The target is EspC, an excreted virulence factor of the type VII (ESX) secretion system, from Glycomyces: MGGRKIDTEEMRDVADNAVSVVVDLYYDLVNDTADAGLVRDEAFSDANGSVHSFGSSWDQCFKLFYNCLYETSAASEAYQKALKKVADDAEDDEAMFESSFDEARDDELGSDYTTVEDQVKDQGIDPQTDDAYDLEEAPNPYEDELS

The starting design is a 68-residue minibinder: DSFFSRRFAREIKELVDEVIEDGNPEEIEALVDFLEYALRVITIVFGDDLKDLIDEIEDLIDELRRYR

Backbone model:
């Protein structure tokens, strides 16, 4: 980390025009992936409508993929918001950016969400092992009153 | 070498092995479709940071296509 760049208009421009494109893209990917997850049982169900014997393997793969994408999308929004807050407050403070990012990320994830890393640790599993774990699926952005 | 990259590769390999053993063309096609989608998303979001995972998924897609 070198010296600070103090150009609040450039910071705001990056947040509004470059980072926002990434944020919108990641949000769309989360929504598209959540929609794909809604049909996963159909793709891997047997003729009786029961989930196939490897359905739990599918479920684990999907949850890991989706939850990590969800967390990444939240981080992109947090990054955008932290840049704008630093620019708006006319303060160029690395600690202020980090605290703004952390707060925005926690807000975007939601107070009830536990990250993949924390869920695995809460199960007593070392992340560097191949031990089995379970994941709770991240929120579906469309599950609000829209359903 | 993130947790996601290592665990996802393992979980996908296990799923691929089970789907191939079952031998149902519809399941194979559905898994190929998912892996191709996941590959595009991983490439967009993570790029070269997960190059090893991307290469492994491509190999698994090729393996599945041989059993269709």
């Amino acid at each position: 980390m070198g010296g600070r760049k103090i150009d609040t208009e450039e910071m705001r421009d990056v947040a509004d025009n470059a980072v926002s494109v990434v944020v919108d893209l990641y949000y769309d990917l989360v929504n598209d992936t959540a929609d794909a997850g809604l049909v996963r049982d159909e793709a891997f169900s047997d003729a009786n409508g029961s989930v196939h014997s490897f359905g739990s393997s599918w479920d684990q793969c999907f949850k890991l993929f989706y939850n990590c994408l969800y967390e990444t999308s939240a981080a992109s929004e947090a990054y955008q918001k932290a840049l704008k807050k630093v620019a708006d407050d006319a303060e160029d403070d690395e600690a202020m950016f980090e605290s703004s990012f952390d707060e925005a990320r926690d807000d975007e994830l939601g107070s009830d969400y536990t990250t993949v890393e924390d869920q695995v640790k809460d199960q007593g599993i070392d992340p560097q092992t191949d031990d089995a774990y379970d994941l709770e699926e991240a929120p579906n952005p469309y599950e609000d009153e829209l359903s | 070498d993130s947790f996601f990259s290592r665990r996802f590769a393992r979980e996908i390999k296990e799923l691929v092995d089970e789907v191939i053993e079952d031998g149902n063309p519809e399941e194979i096609e559905a898994l190929v479709d998912f892996l191709e989608y996941a590959l595009r998303v991983i490439t967009i979001v993570f790029g070269d940071d997960l190059k090893d995972l991307i290469d492994e998924i491509e190999d698994l897609i090729d393996e599945l296509r041989r059993y269709r």

The site is a largely hydrophobic helical surface, including target Phe54, Trp58, Cys61, Leu64 and Phe65, bordered by an acidic loop running from Asp126 to Tyr133. The binder's first helix meets both surface and loop, while its second reaches toward target Tyr26, Thr33, Phe44 and His52. All structures and binding effects here are computed predictions, not measurements.

Each variant makes substitutions in the binder's working design and replaces it only if predicted to bind better.

If the starting design acquires Arg10→Lys/Glu11→Phe/Val41→Tyr, which way does binding move?

Prediction: Sharply downward. Lys10 shifts the salt bridge from target Asp130 to Asp131, and Phe11 gives up a hydrogen bond to target Tyr133. On the second helix, Tyr41 bonds to target Thr72 but loses Leu29. Weaker anchoring to the loop may contribute, though no one substitution can be blamed.

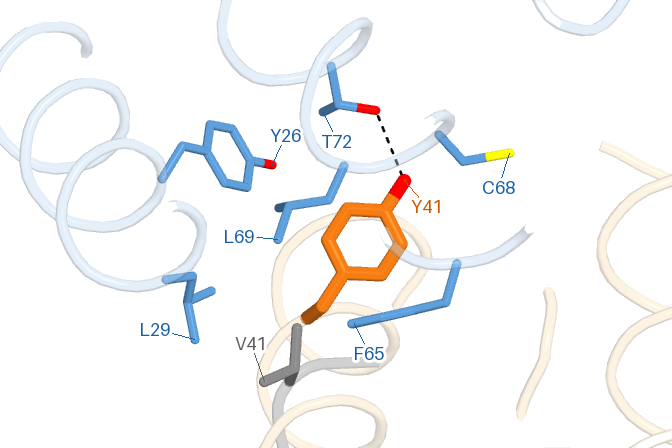
Val41→Tyr among target Leu29, Phe65, Leu69 and Thr72, with the old side chain gray, the new one orange and target residues blue. Dashes in these pictures mark polar contacts in a single prediction; the description keeps to bonds found in a majority of the models.

Were the binder to carry Phe4→Asp, how would it fare?

Prediction: Likely far worse. Phe4, early in the first helix, rests against target Leu64, Phe65 and Cys68, whereas Asp4 finds no lasting partner. A small charged group probably cannot cover this oily patch, and neighboring binder Phe3 also loses target Val116, Val120 and Pro127.

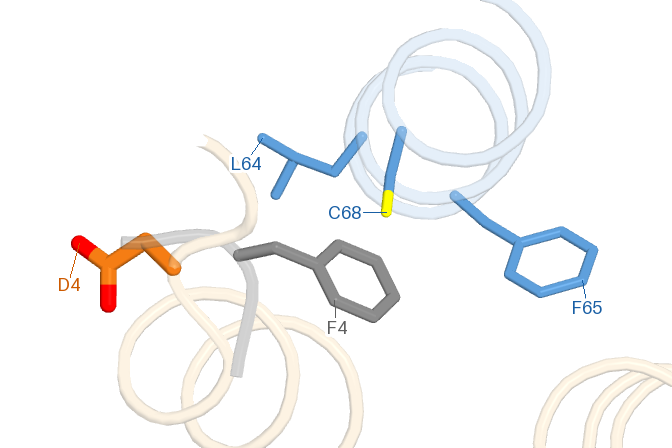
Phe4→Asp beside target Leu64, Phe65 and Cys68.

Is the effect of Leu31→Val on affinity enhancing, neutral or detrimental?

Prediction: Neutral. Leu31, on the second helix, only grazes target Phe44, while valine meets both Phe44 and Trp58. Losses at binder Glu11 and Ile12 may offset that gain, and the working design keeps leucine.

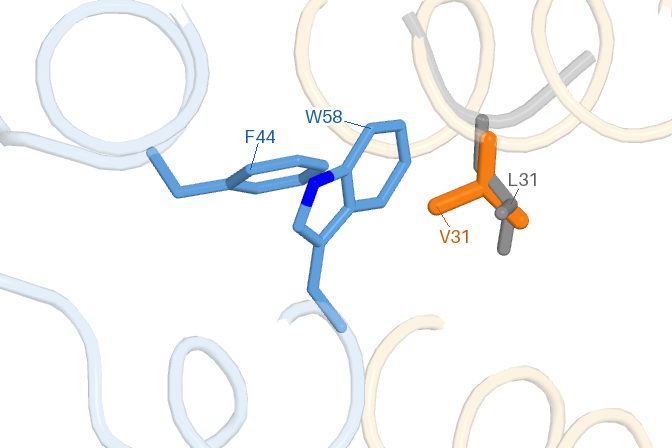
Leu31→Val beside target Phe44 and Trp58.

With Glu11→Phe alone, does the binder become less sticky?

Prediction: Yes, much less. The ring touches target Gln60, Cys61 and Leu64 but cannot replace glutamate's hydrogen bond to Tyr133. Binder Arg6 and Arg7 also lose bonds to the backbone of target Pro127 and Thr129, suggesting that the bulky ring disturbs the fit against the loop.

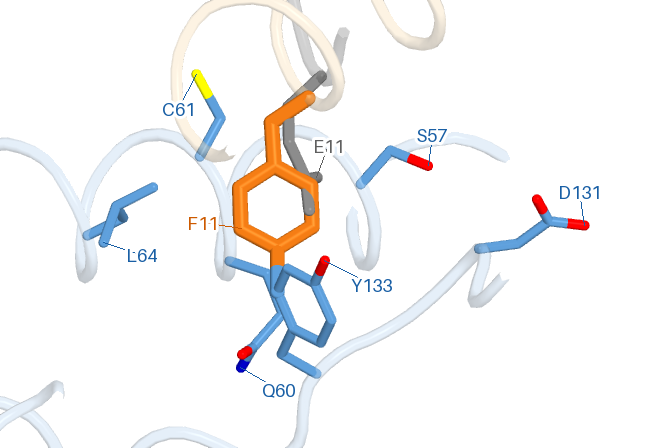
Glu11→Phe near target Gln60, Cys61, Leu64 and Tyr133.

Consider Arg7→Glu/Glu11→Leu. Does it raise, lower or preserve binding?

Prediction: It roughly preserves it. Glu7 gives up arginine's bonds to the target loop backbone but forms one to Tyr133, perhaps taking over Glu11's job. Leu11 touches the same target residues that Phe11 did, so its smaller size or the help from Glu7 may explain the tolerance. Neither is kept.

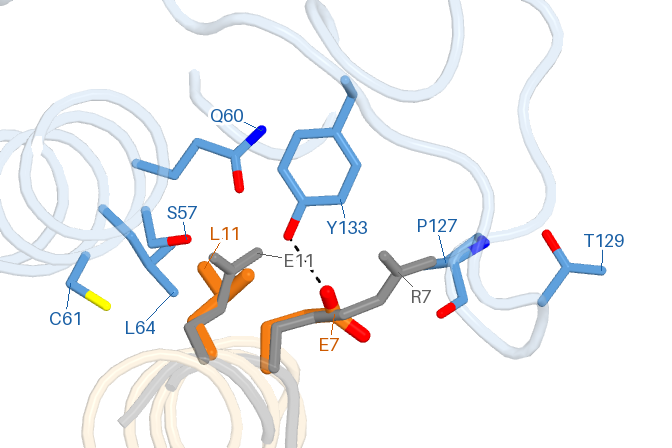
Arg7→Glu/Glu11→Leu near target Gln60, Cys61, Leu64, Thr129 and Tyr133.

Suppose the working design takes on Glu18→Gln/Phe46→Asp. Where does binding go?

Prediction: Downward, most likely. Gln18 retains glutamate's contact with target Phe54 and its hydrogen bond to Ser57. Phe46, late in the second helix, only brushes target Thr72, and Asp46 has no stable contact. Binder Glu11 loses its bond to target Tyr133. Placing a charge near hydrophobic surface at position 46 is a plausible but unproven cause.

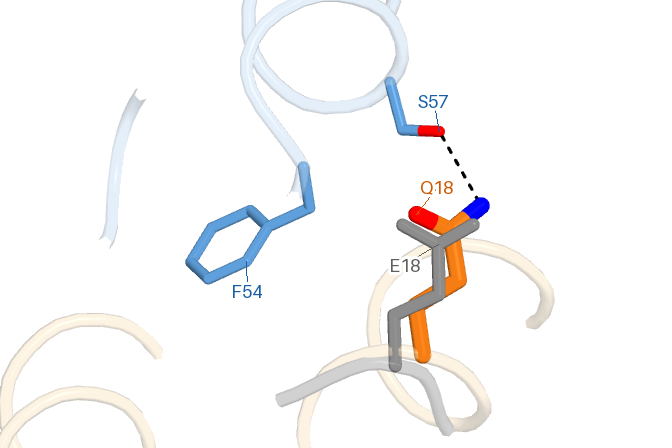
Glu18→Gln beside target Phe54 and Ser57.

How would a binder with Phe3→Tyr/Arg6→Tyr/Phe8→His compare with the working design?

Prediction: Likely far worse. Phe3 nestles among target Leu64, Val116, Val120, Pro127 and Tyr133, of which Tyr3 keeps only Val120. Tyr6 loses arginine's bond to the target Pro127 backbone, and His8 trades target Cys61 for Cys68. Added polarity at positions 3 and 8 may suit this greasy region poorly, though the effects cannot be separated.

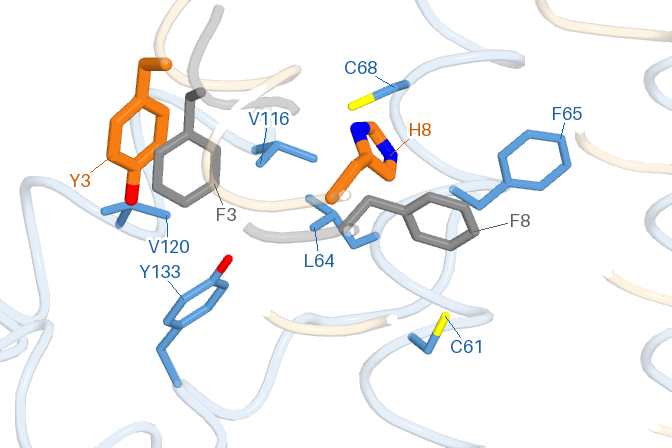
Phe3→Tyr/Phe8→His among target Cys61, Leu64, Phe65, Val116 and Val120.

Does Val19→Gln/Glu27→Ile enhance affinity, harm it or leave it alone?

Prediction: It harms it severely. Val19 and Glu27, on separate helices, both lie against target Phe54, and Glu27 hydrogen-bonds to target His52. The variant cannot be placed on the target with confidence, so there are no new contacts to explain the drop.

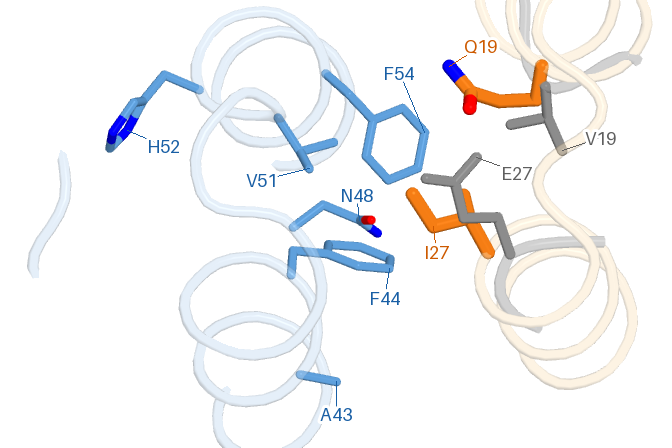
Val19→Gln/Glu27→Ile near target Phe44, His52 and Phe54.

Does Glu27→Leu/Phe46→Trp make the binder less sticky?

Prediction: No, it becomes stickier. Leu27 gives up the bond to target His52 and sits against Phe44 and Phe54. Trp46 reaches target Cys68 and Leu69, where its larger ring plausibly buries more hydrophobic surface. The credit belongs to the pair, and both enter the working design.

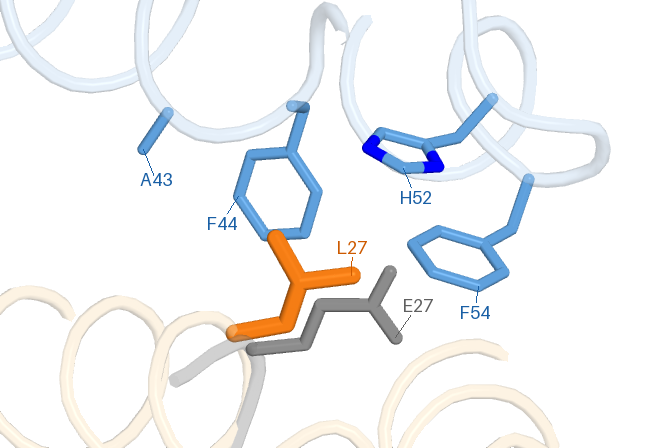
Glu27→Leu near target Phe44, His52 and Phe54.

Now take Arg10→Tyr/Ala30→Gly. Is binding raised, lowered or preserved?

Prediction: Preserved, more or less. Tyr10 stays against target Asp130 but loses arginine's bond to its backbone. Gly30 loses alanine's backbone bond with target Arg40 and only skims Trp58. The contacts do not show why these losses cost so little, and neither substitution is adopted.

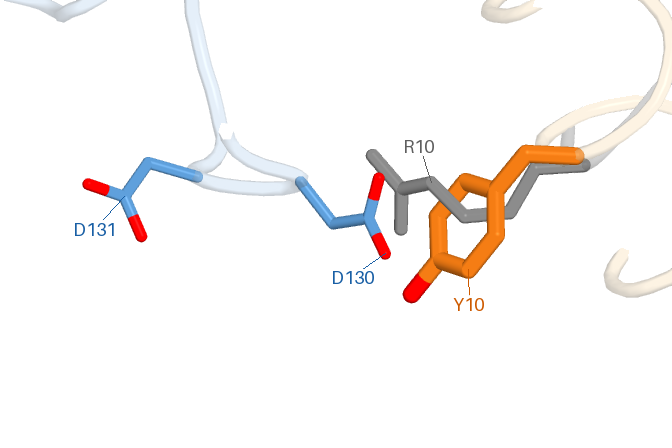
Arg10→Tyr beside target Asp130 and Asp131.

If Glu11→Gln/Leu15→Ile/Val32→Glu is introduced, which way does binding move?

Prediction: Upward, most likely. Glu11 has only faint contacts in the working design, whereas Gln11 hydrogen-bonds to target Ser57 and Tyr133. An amide can both donate and accept such bonds and brings no charge to this acidic neighborhood. Ile15 keeps target Ser57 and Trp58 but loses Phe54 and Cys61, and position 32 has no persistent contact before or after. Gln11 is an appealing explanation but is not tested alone, and all three are carried forward.

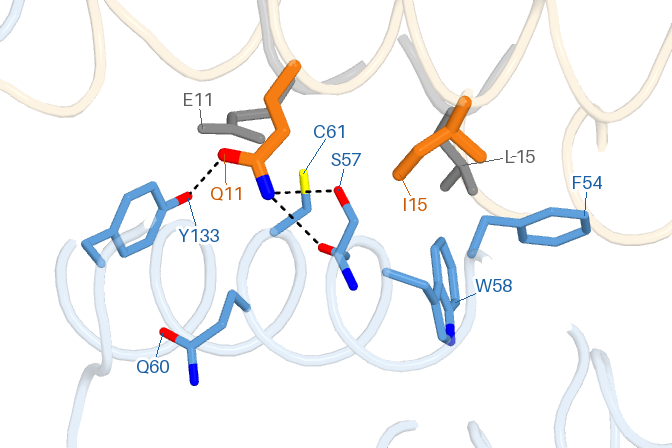
Glu11→Gln/Leu15→Ile near target Ser57, Trp58, Cys61 and Tyr133.

Were the binder to carry Phe4→Leu/Glu14→Asn, how would it do?

Prediction: Likely far worse. Asn14 removes a negative charge near target Asp130, which by itself should be harmless. Leu4, however, keeps only target Cys68, letting go of Leu64 and Phe65. Hydrophobicity alone seems insufficient here without the ring's breadth.

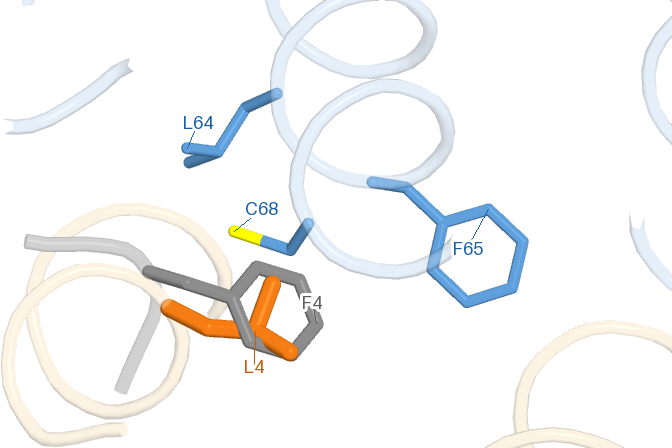
Phe4→Leu beside target Leu64, Phe65 and Cys68.

Would you class Phe4→Val/Leu15's successor Ile15→Thr/Tyr37→Phe as enhancing, neutral or detrimental?

Prediction: Strongly detrimental. Val4 reaches only target Leu64, and Thr15 only Trp58. Phe37, on the second helix, lies against target Asp32 and Thr33 but lacks the hydroxyl that bonds to Thr33. Any of these could contribute, though the result fits the other replacements of Phe4.

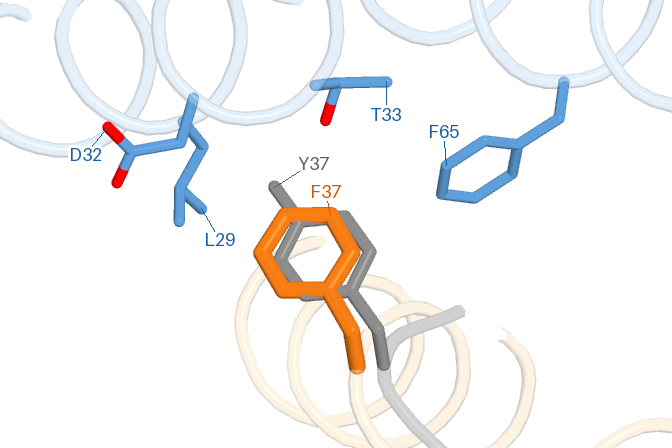
Tyr37→Phe beside target Asp32 and Thr33.

With Tyr37→Arg, does the binder lose stickiness?

Prediction: Yes, it is less sticky. Tyrosine leans on target Thr33 and hydrogen-bonds to both its side chain and its backbone. Arginine makes only glancing contact with target Asp32 and Ala36, so a nearby opposite charge apparently cannot replace a well-seated ring and hydroxyl.

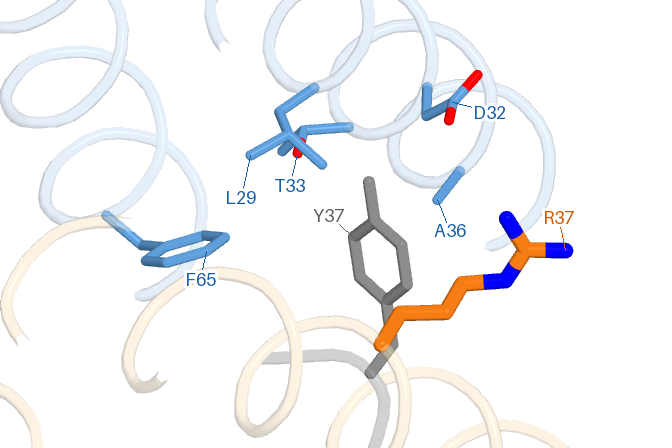
Tyr37→Arg near target Asp32, Thr33 and Ala36.

Consider Leu27→Glu, a return to the starting residue. Does it raise, lower or preserve binding?

Prediction: It raises it, and Glu27 joins the working design. Leucine merely touches target Phe44 and His52, while glutamate keeps Phe44 and restores the hydrogen bond to His52. Binder Phe34 also gains target Phe62. This suggests that Trp46 drove the earlier paired gain, although the surrounding design has changed since then.

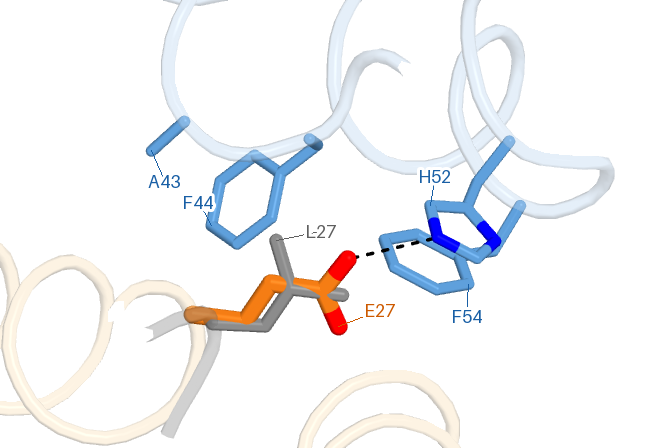
Leu27→Glu beside target Phe44 and His52.

If the working design acquires Arg10→Trp, where does binding go?

Prediction: Downward, most likely. Arg10 now forms a salt bridge with target Asp130 and bonds to the backbone of Pro127 and Thr129, while tryptophan only rests against Asp130. Tyrosine was tolerated in an earlier variant, when arginine was less engaged, so the cost may reflect this richer network or tryptophan's bulk.

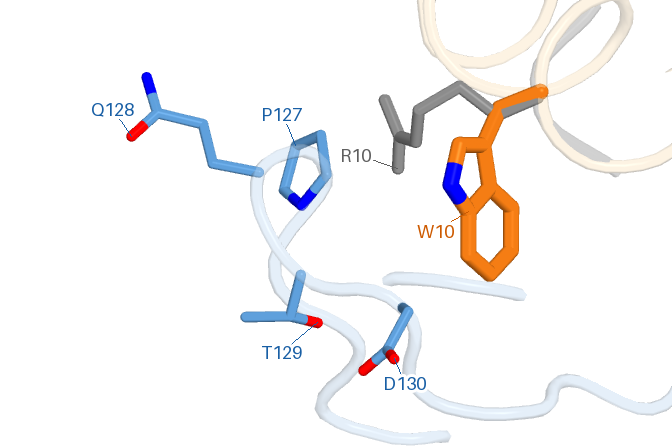
Arg10→Trp beside target Pro127, Thr129 and Asp130.

The best design overall carries Glu11→Gln/Leu15→Ile/Val32→Glu/Phe46→Trp and is predicted to bind far better than the start, with a confidently modelled interface: DSFFSRRFARQIKEIVDEVIEDGNPEEIEALEDFLEYALRVITIVWGDDLKDLIDEIEDLIDELRRYR

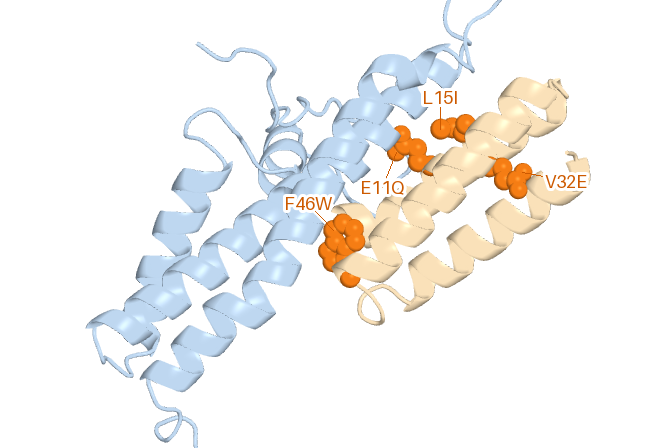
The final complex, with the target pale blue, the binder pale orange and side chains that differ from the start as orange spheres.

For this target, the predictions favor a broad hydrophobic center with hydrogen bonds around its rim. Binder Phe3, Phe4 and Phe8 cover the region around target Leu64 and Phe65, and Phe4 has the strongest support, since every variant replacing it is predicted to bind far worse. The favored design also sets Ile15 and Val19 against target Phe54, Phe34 and Val41 against Phe65, and a large aromatic, Trp46, against Cys68 and Leu69.

At the rim, the predictions favor binder Gln11 for target Ser57 and Tyr133, Glu27 for His52, Tyr37 for Thr33, and Arg10 for the acidic loop. They argue against shrinking or charging position 4, and against phenylalanine at 11, arginine at 37 or tryptophan at 10. Making a rim position more hydrophobic is no sure gain when its polar side chain already has a partner.